The target is a carrier domain-containing protein from Actinokineospora.

Target sequence: MSGVPGGARTIEAVTRFVLERFLPDVPADELDPDLDLVAAGVLDSLGVLRLLTWLQDTYDVPAHEVDLVELRSVRAVARLAETPVRAG

Starting nanobody, numbered sequentially along the chain: QVQLVESGGGLVQAEGSLRLSCLVSGDTISNKVMGWYRQAPGKQREFVARIIGESSISYADSVRGRFTISKDNSKKTLYLQMGSLQPEDTAVYYCRLYRGSPYWGQGTQVTVSS

The predicted pose of the binder on its target:
């Protein structure tokens, strides 16, 4: 069970995705993981859909289990990416 | 329609001060990503200062300690307080709002005489 520390690595990956697509000239250390990206205007409707698609493709998160309210900050997205789907 | 209008530029003596304003219409500025850039004659536009959200503030090395970015959300206005001005600070200063894609103002001229 060796691995990269959880949370921090996922936060770095989500941060990179957001910066590369929506804030390309902003350094990673300037983006607060708790910033509300929708309120900030960084993510519009299309941006949220792109983030959702990336999350599903990269972390295998089922779309029907994503509350779109939770796709608002890097930290919140990272928590979704790290939460295992529970078998019924 | 989102618009940004800079003001407060002018001619000032070296070691002087100016405060630039950027009025935003068509949107709020709470929690937004905003900044100041400048372009001197014959040079590329360069980063000066950025505010992300309410408190994450960054400066270019050339202005750190002399310039202060701030904003007033109720007035929808971004500010740049410029102190200890030098002739190399002479430029057109632009306000930027990152909103989906970035929006720019038309700029305000700052001229620092020796």
């Amino acid at each position: 069970m060796s691995g990269v520390p959880g949370g921090a690595r996922t936060i770095e990956a989500v941060t990179r995705f957001v910066l590369e697509r929506f804030l390309p000239d902003v350094p990673a250390d300037e983006l607060d993981p708790d910033l509300d990206l929708v309120a900030a205007g960084v993510l519009d409707s299309l941006g949220v859909l792109r983030l959702l698609t990336w999350l599903q493709d990269t972390y295998d998160v089922p779309a029907h289990e994503v509350d779109l309210v939770e796709l608002r900050s890097v930290r919140a997205v990272a928590r979704l990416a790290e939460t295992p789907v529970r078998a019924g | 329609q989102v618009q940004l209008v800079e003001s407060g530029g002018g001619l000032v003596q070296a070691e002087g001060s100016l405060r630039l304003s950027c009025l935003v219409s068509g949107d709020t500025i709470s929690n937004k990503v905003m900044g100041w850039y400048r372009q001197a004659p014959g040079k590329q536009r360069e980063f000066v200062a950025r505010i992300i959200g309410e408190s994450s503030i960054s400066y270019a090395d050339s202005v750190r300690g002399r310039f202060t970015i701030s904003k007033d959300n109720s007035k929808k206005t971004l500010y740049l307080q410029m102190g200890s001005l030098q002739p190399e600070d002479t430029a057109v200063y632009y306000c930027r709002l990152y909103r989906g894609s970035p929006y720019w103002g038309q700029g305000t001229q700052v001229t620092v005489s020796s």

All structures and binding effects described here come from computation rather than measurement.

## Variant 1: S56I

Binder S56, in CDR2, hydrogen-bonds to the backbone of target E30. With S56I, predicted binding drops sharply. No reliable pose emerges, perhaps because isoleucine adds bulk and lacks the bonding hydroxyl. The starting design remains the incumbent.

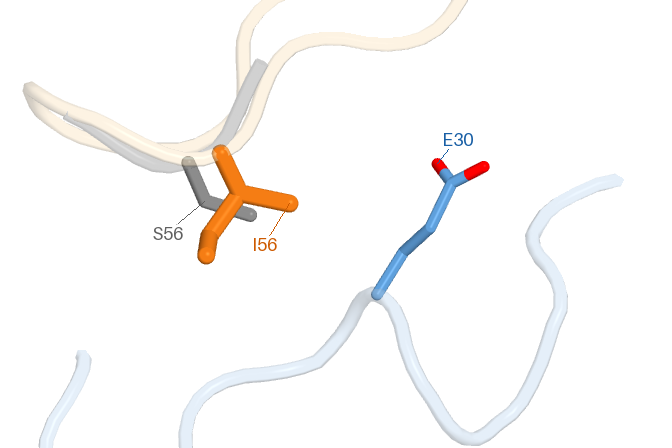
S56I beside target E30, with the old side chain gray, the new one orange and the target blue. These views use one predicted model apiece and draw its polar contacts as dashes; the text counts only contacts that most of the models share.

## Variant 2: M34L

Binder M34, in CDR1, has no persistent target contact. Carrying M34L, the binder is expected to bind about as well as the incumbent. Leucine makes no lasting contact either. Elsewhere, binder N31 gains a hydrogen bond to the target D36 backbone, possibly offsetting the lost contacts of binder V33 and Y98 with target L23 and D25, respectively. M34 is kept.

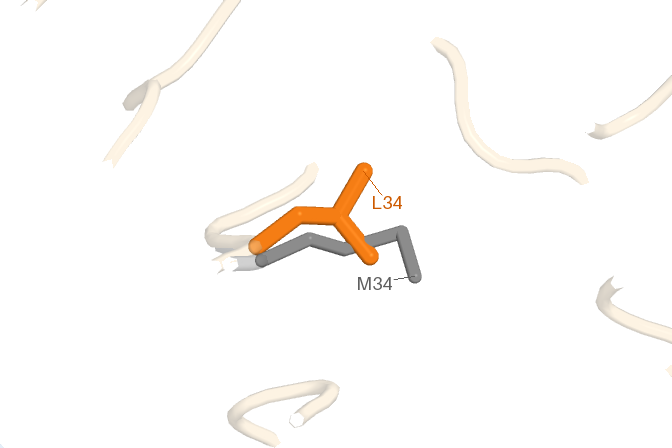
M34L, with no target residue near enough to show.

## Variant 3: K32E

Binder K32, in CDR1, meets a target helix, hydrogen-bonding to the A39 backbone and resting against A40. Against the incumbent, K32E is computed to be far worse. The binder's placement becomes uncertain; glutamate cannot donate that bond and may be repelled by the acidic target surface. It is discarded.

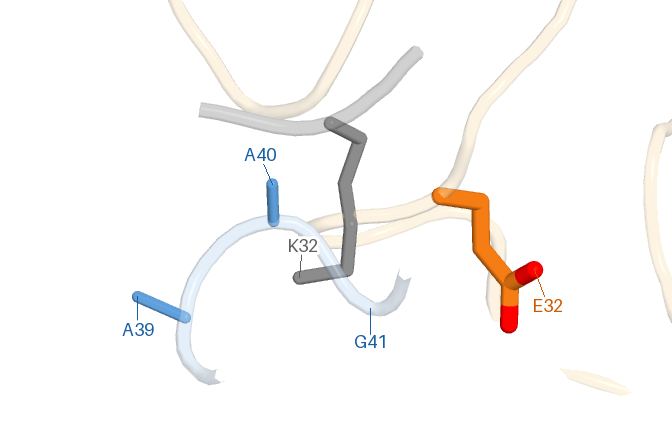
K32E with target A39, A40 and G41.

## Variant 4: K32F

K32F replaces the same lysine, which contacts target A39 and A40, with an aromatic residue. Predicted affinity decreases relative to the incumbent. The pose is again unresolved, suggesting that a hydrophobic ring cannot replace lysine's charge or flexible hydrogen-bond donor. K32 stays.

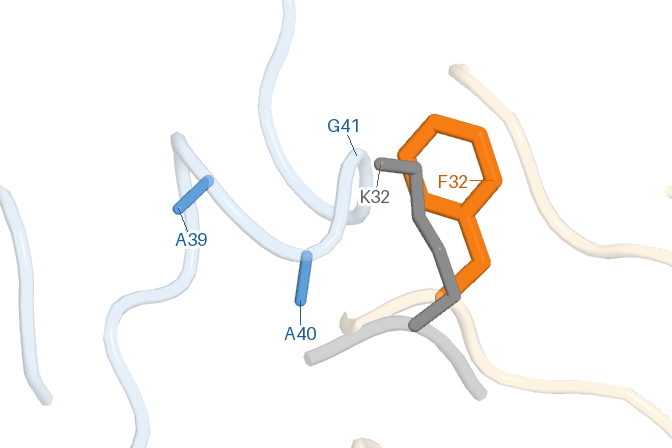
K32F with target A39, A40 and G41.

## Variant 5: N31L

Binder N31, in CDR1, only grazes target L35, A39 and A40. Modelling suggests that N31L greatly hinders recognition. No dependable pose is found, and the faint original contacts do not explain so large a loss. N31 is retained.

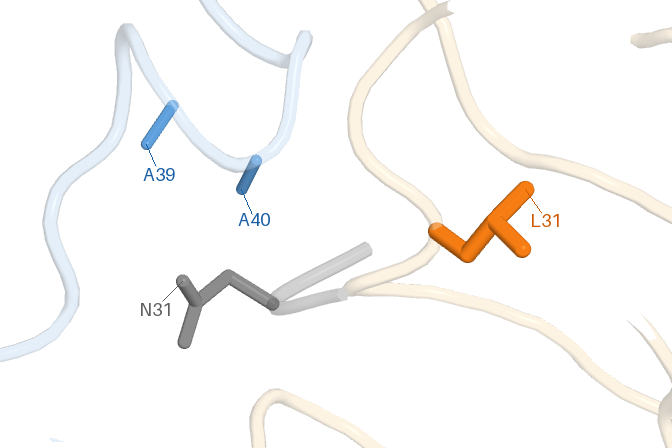
N31L overlaid on the earlier design's pose, near target A39 and A40.

## Variant 6: R96F

Binder R96, in CDR3, forms a salt bridge with target D25. R96F is likely a setback for predicted binding. Phenylalanine finds no stable contact, and binder Y98 loses its hydrogen bond to target D25 and its packing against V26. The charge pair probably helps secure this target loop, and R96 stays.

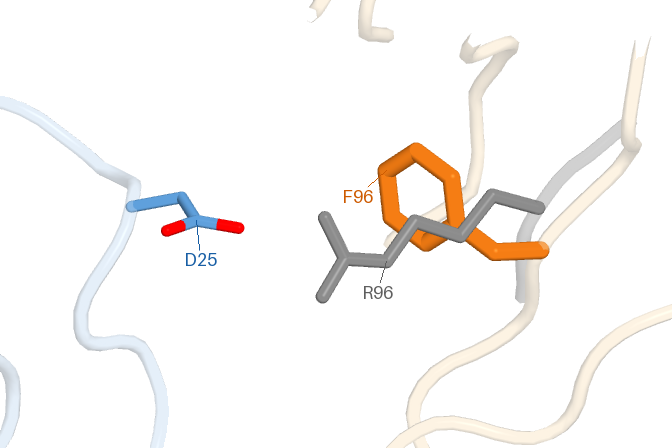
R96F beside target D25.

## Variant 7: I52T

Binder I52, in CDR2, lies against target E30 and L35. With I52T, modelled binding falls. The complex is poorly defined, possibly because the smaller, polar threonine offers less nonpolar surface to these residues. The incumbent stands.

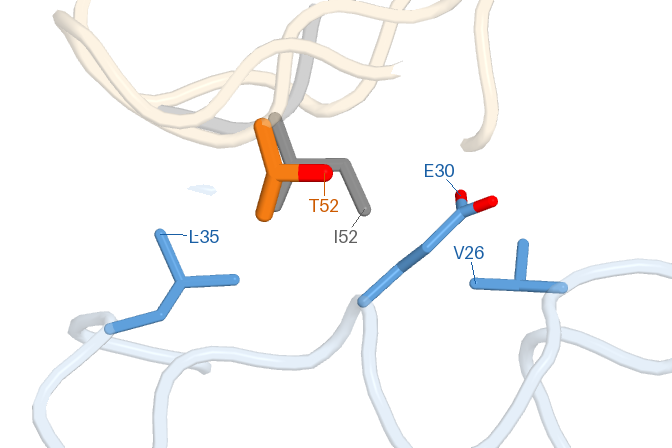
I52T with target V26, E30 and L35.

## Variant 8: Y98L

Binder Y98, in CDR3, packs against target L23 and V26 and hydrogen-bonds to D25. Carrying Y98L, the binder is predicted to be severely impaired. It has no clear docking position; short, branched leucine may fit this site poorly. The substitution is dropped.

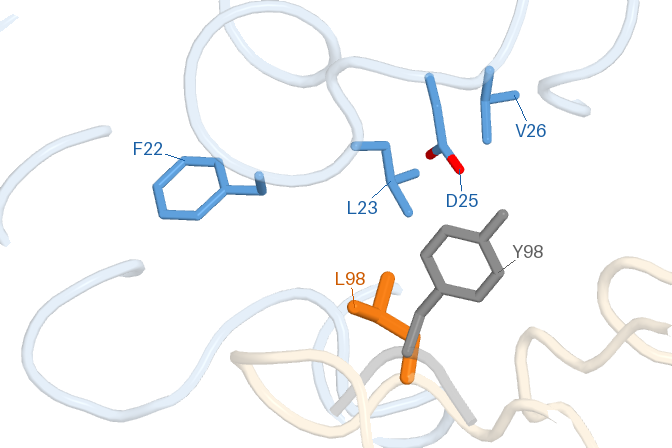
Y98L with target F22, L23, D25 and V26.

## Variant 9: V33W

Binder V33, in CDR1, makes a hydrophobic contact with target L23. The computed comparison places V33W far below the incumbent. No pose is well supported, plausibly because the large indole crowds the site. V33 is kept.

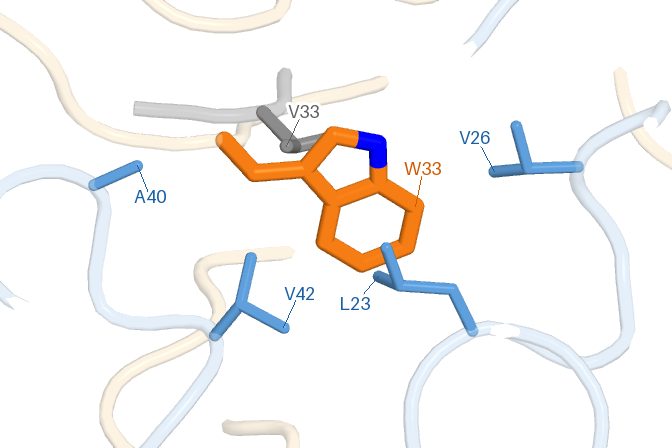
V33W with target L23, V26, A40 and V42.

## Variant 10: V33M

V33M puts a longer, flexible side chain in place of the valine touching target L23. Expected affinity is lower than the incumbent's. The pose is uncertain here too, and the milder loss than with tryptophan suggests limited room. Valine is again retained.

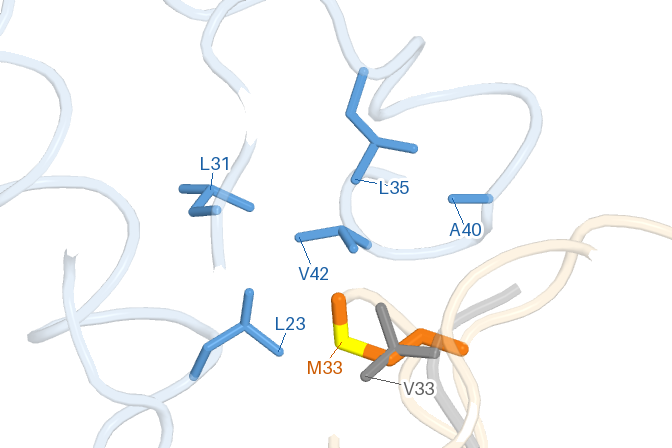
V33M with target L23, L31, L35, A40 and V42.

## Variant 11: R50E

Binder R50, in CDR2, rests on target V26 and forms a salt bridge with E30. Modelling indicates that R50E strongly hinders recognition. No convincing complex forms, probably because the new carboxylate is repelled by target E30 and nearby D25. The substitution is not adopted.

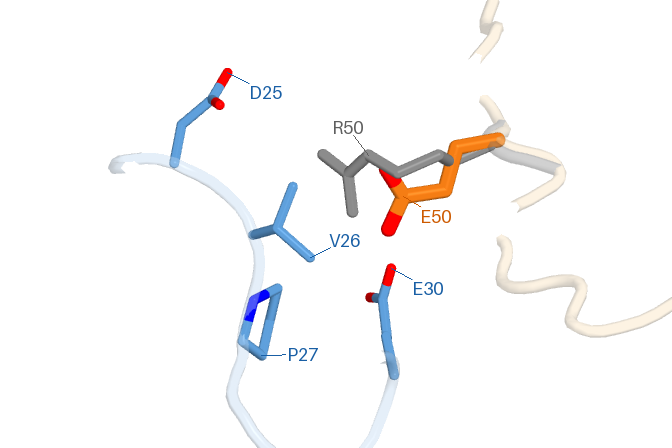
R50E overlaid on the earlier design's pose, with target D25, V26, P27 and E30.

## Variant 12: S58N

Binder S58, in CDR2, both touches and hydrogen-bonds to target E30. S58N is likely neutral for predicted binding. Asparagine keeps the packing without the hydrogen bond, which suggests that the bond contributes little. The incumbent is unchanged.

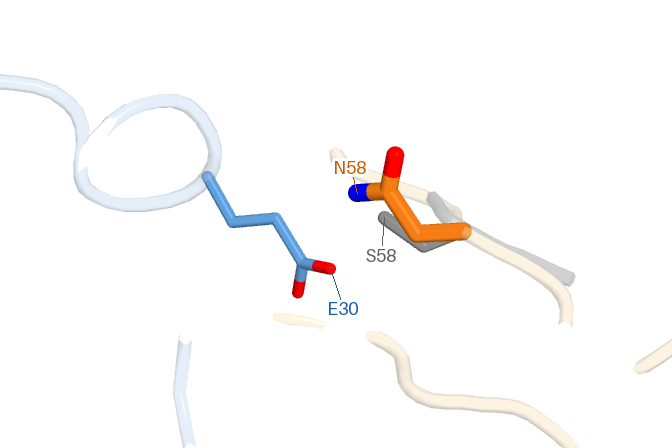
S58N beside target E30.

## Variant 13: Y98S

Y98S shrinks the binder tyrosine that contacts target L23, D25 and V26. Modelled binding drops steeply. The binder cannot be placed reliably; serine retains a hydroxyl but is probably too short to pack against the target. It is discarded.

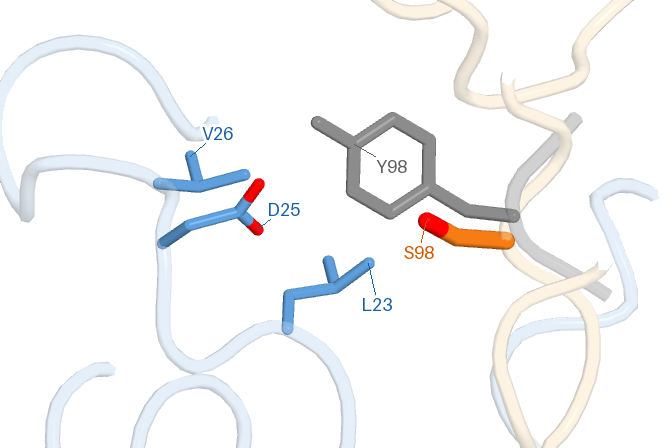
Y98S with target L23, D25 and V26.

## Variant 14: R50A

R50A truncates the binder arginine that contacts target V26 and pairs with E30. Carrying it, the binder is predicted to improve on the incumbent.

Alanine only brushes V26, but the binder framework gains packing: Y37 against target D25, and F47 against target V26 and P27. Binder V33 loses its contact with target L23, while target E30 loses packing from binder I52 and the hydrogen bond from binder S58. Removing the long side chain may let the target loop settle onto the framework, without the repulsion that glutamate would bring. R50A is carried forward.

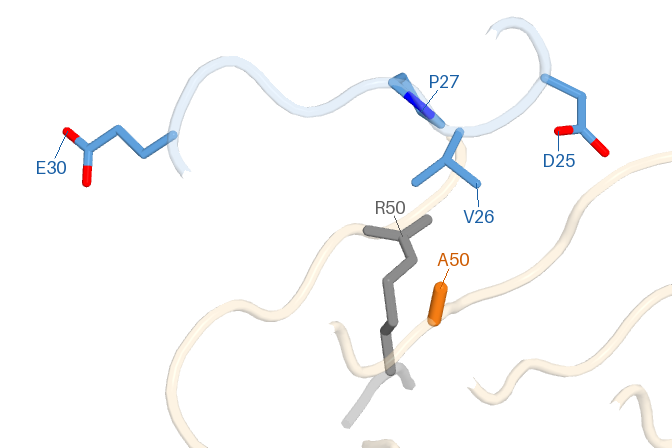
R50A with target D25, V26, P27 and E30.

## Variant 15: S58A

In the new incumbent, binder S58 hydrogen-bonds to the backbone of target P27. Against this reference, S58A is computed to be better. Alanine packs against target P27 and A28, nonpolar residues that plausibly suit a methyl group. As with S58N, the hydroxyl appears dispensable. S58A joins R50A in the incumbent.

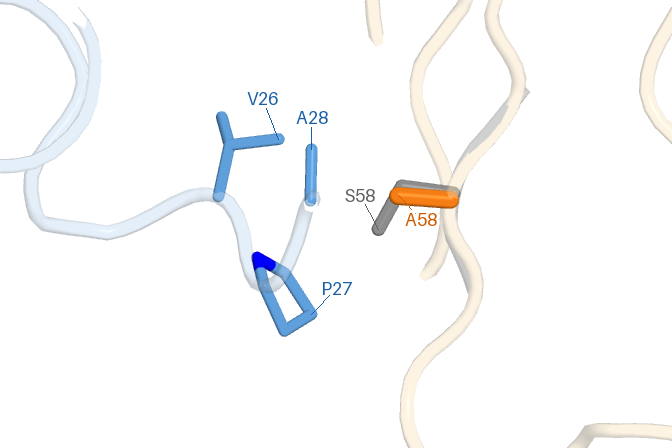
S58A with target V26, P27 and A28.

## Variant 16: Y98M

Binder Y98 now contacts target L23 and G41 and hydrogen-bonds to D25. With Y98M, predicted affinity increases relative to the incumbent.

Methionine keeps only the G41 contact, but binder V33 regains target L23, and binder G100 regains its backbone hydrogen bond with target G41. A long, unbranched side chain may let these neighbours seat better while fitting where leucine and serine do not. Those two are tested without R50A and S58A, however, so the background may also matter. Y98M is kept.

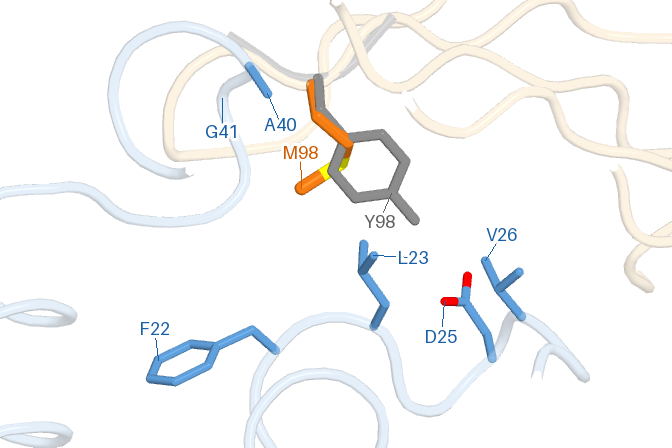
Y98M with target F22, L23, D25, V26, A40 and G41.

## Final design and target preferences

The best design carries R50A, S58A and Y98M. Its interface is confidently modelled, and it is predicted to bind far better than the starting nanobody.

Final sequence: QVQLVESGGGLVQAEGSLRLSCLVSGDTISNKVMGWYRQAPGKQREFVAAIIGESSIAYADSVRGRFTISKDNSKKTLYLQMGSLQPEDTAVYYCRLMRGSPYWGQGTQVTVSS

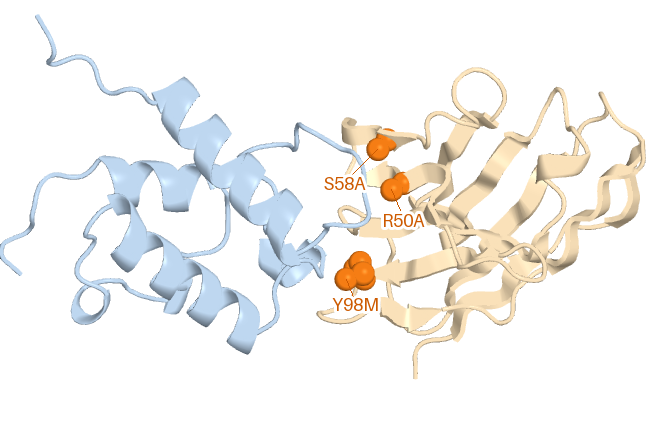
The final complex, with the target pale blue, the binder pale orange and the substituted side chains as orange spheres.

The predictions favor a binder that grips two neighbouring parts of the target. At the target's D25–A28 loop, they favor a positive R96 and a hydrogen-bonding Y37 on the binder to meet D25. Small nonpolar residues at binder positions 50 and 58, alongside aromatic F47, cover target V26, P27 and A28. This packing appears to be worth more than the original polar contacts with target E30.

Around target A40 and G41, the predictions favor lysine at binder position 32, compact valine at 33 and, with both alanines present, flexible methionine at 98. Binder V33 and G100 make backbone hydrogen bonds to target A40 and G41, respectively, and V33 also reaches target L23.

As tested on the starting binder, the predictions disfavor glutamate at 32 or 50, phenylalanine at 32 or 96, larger side chains at 33, and leucine or serine at 98. They also argue against N31L, I52T and S56I, while M34L and S58N offer no expected gain.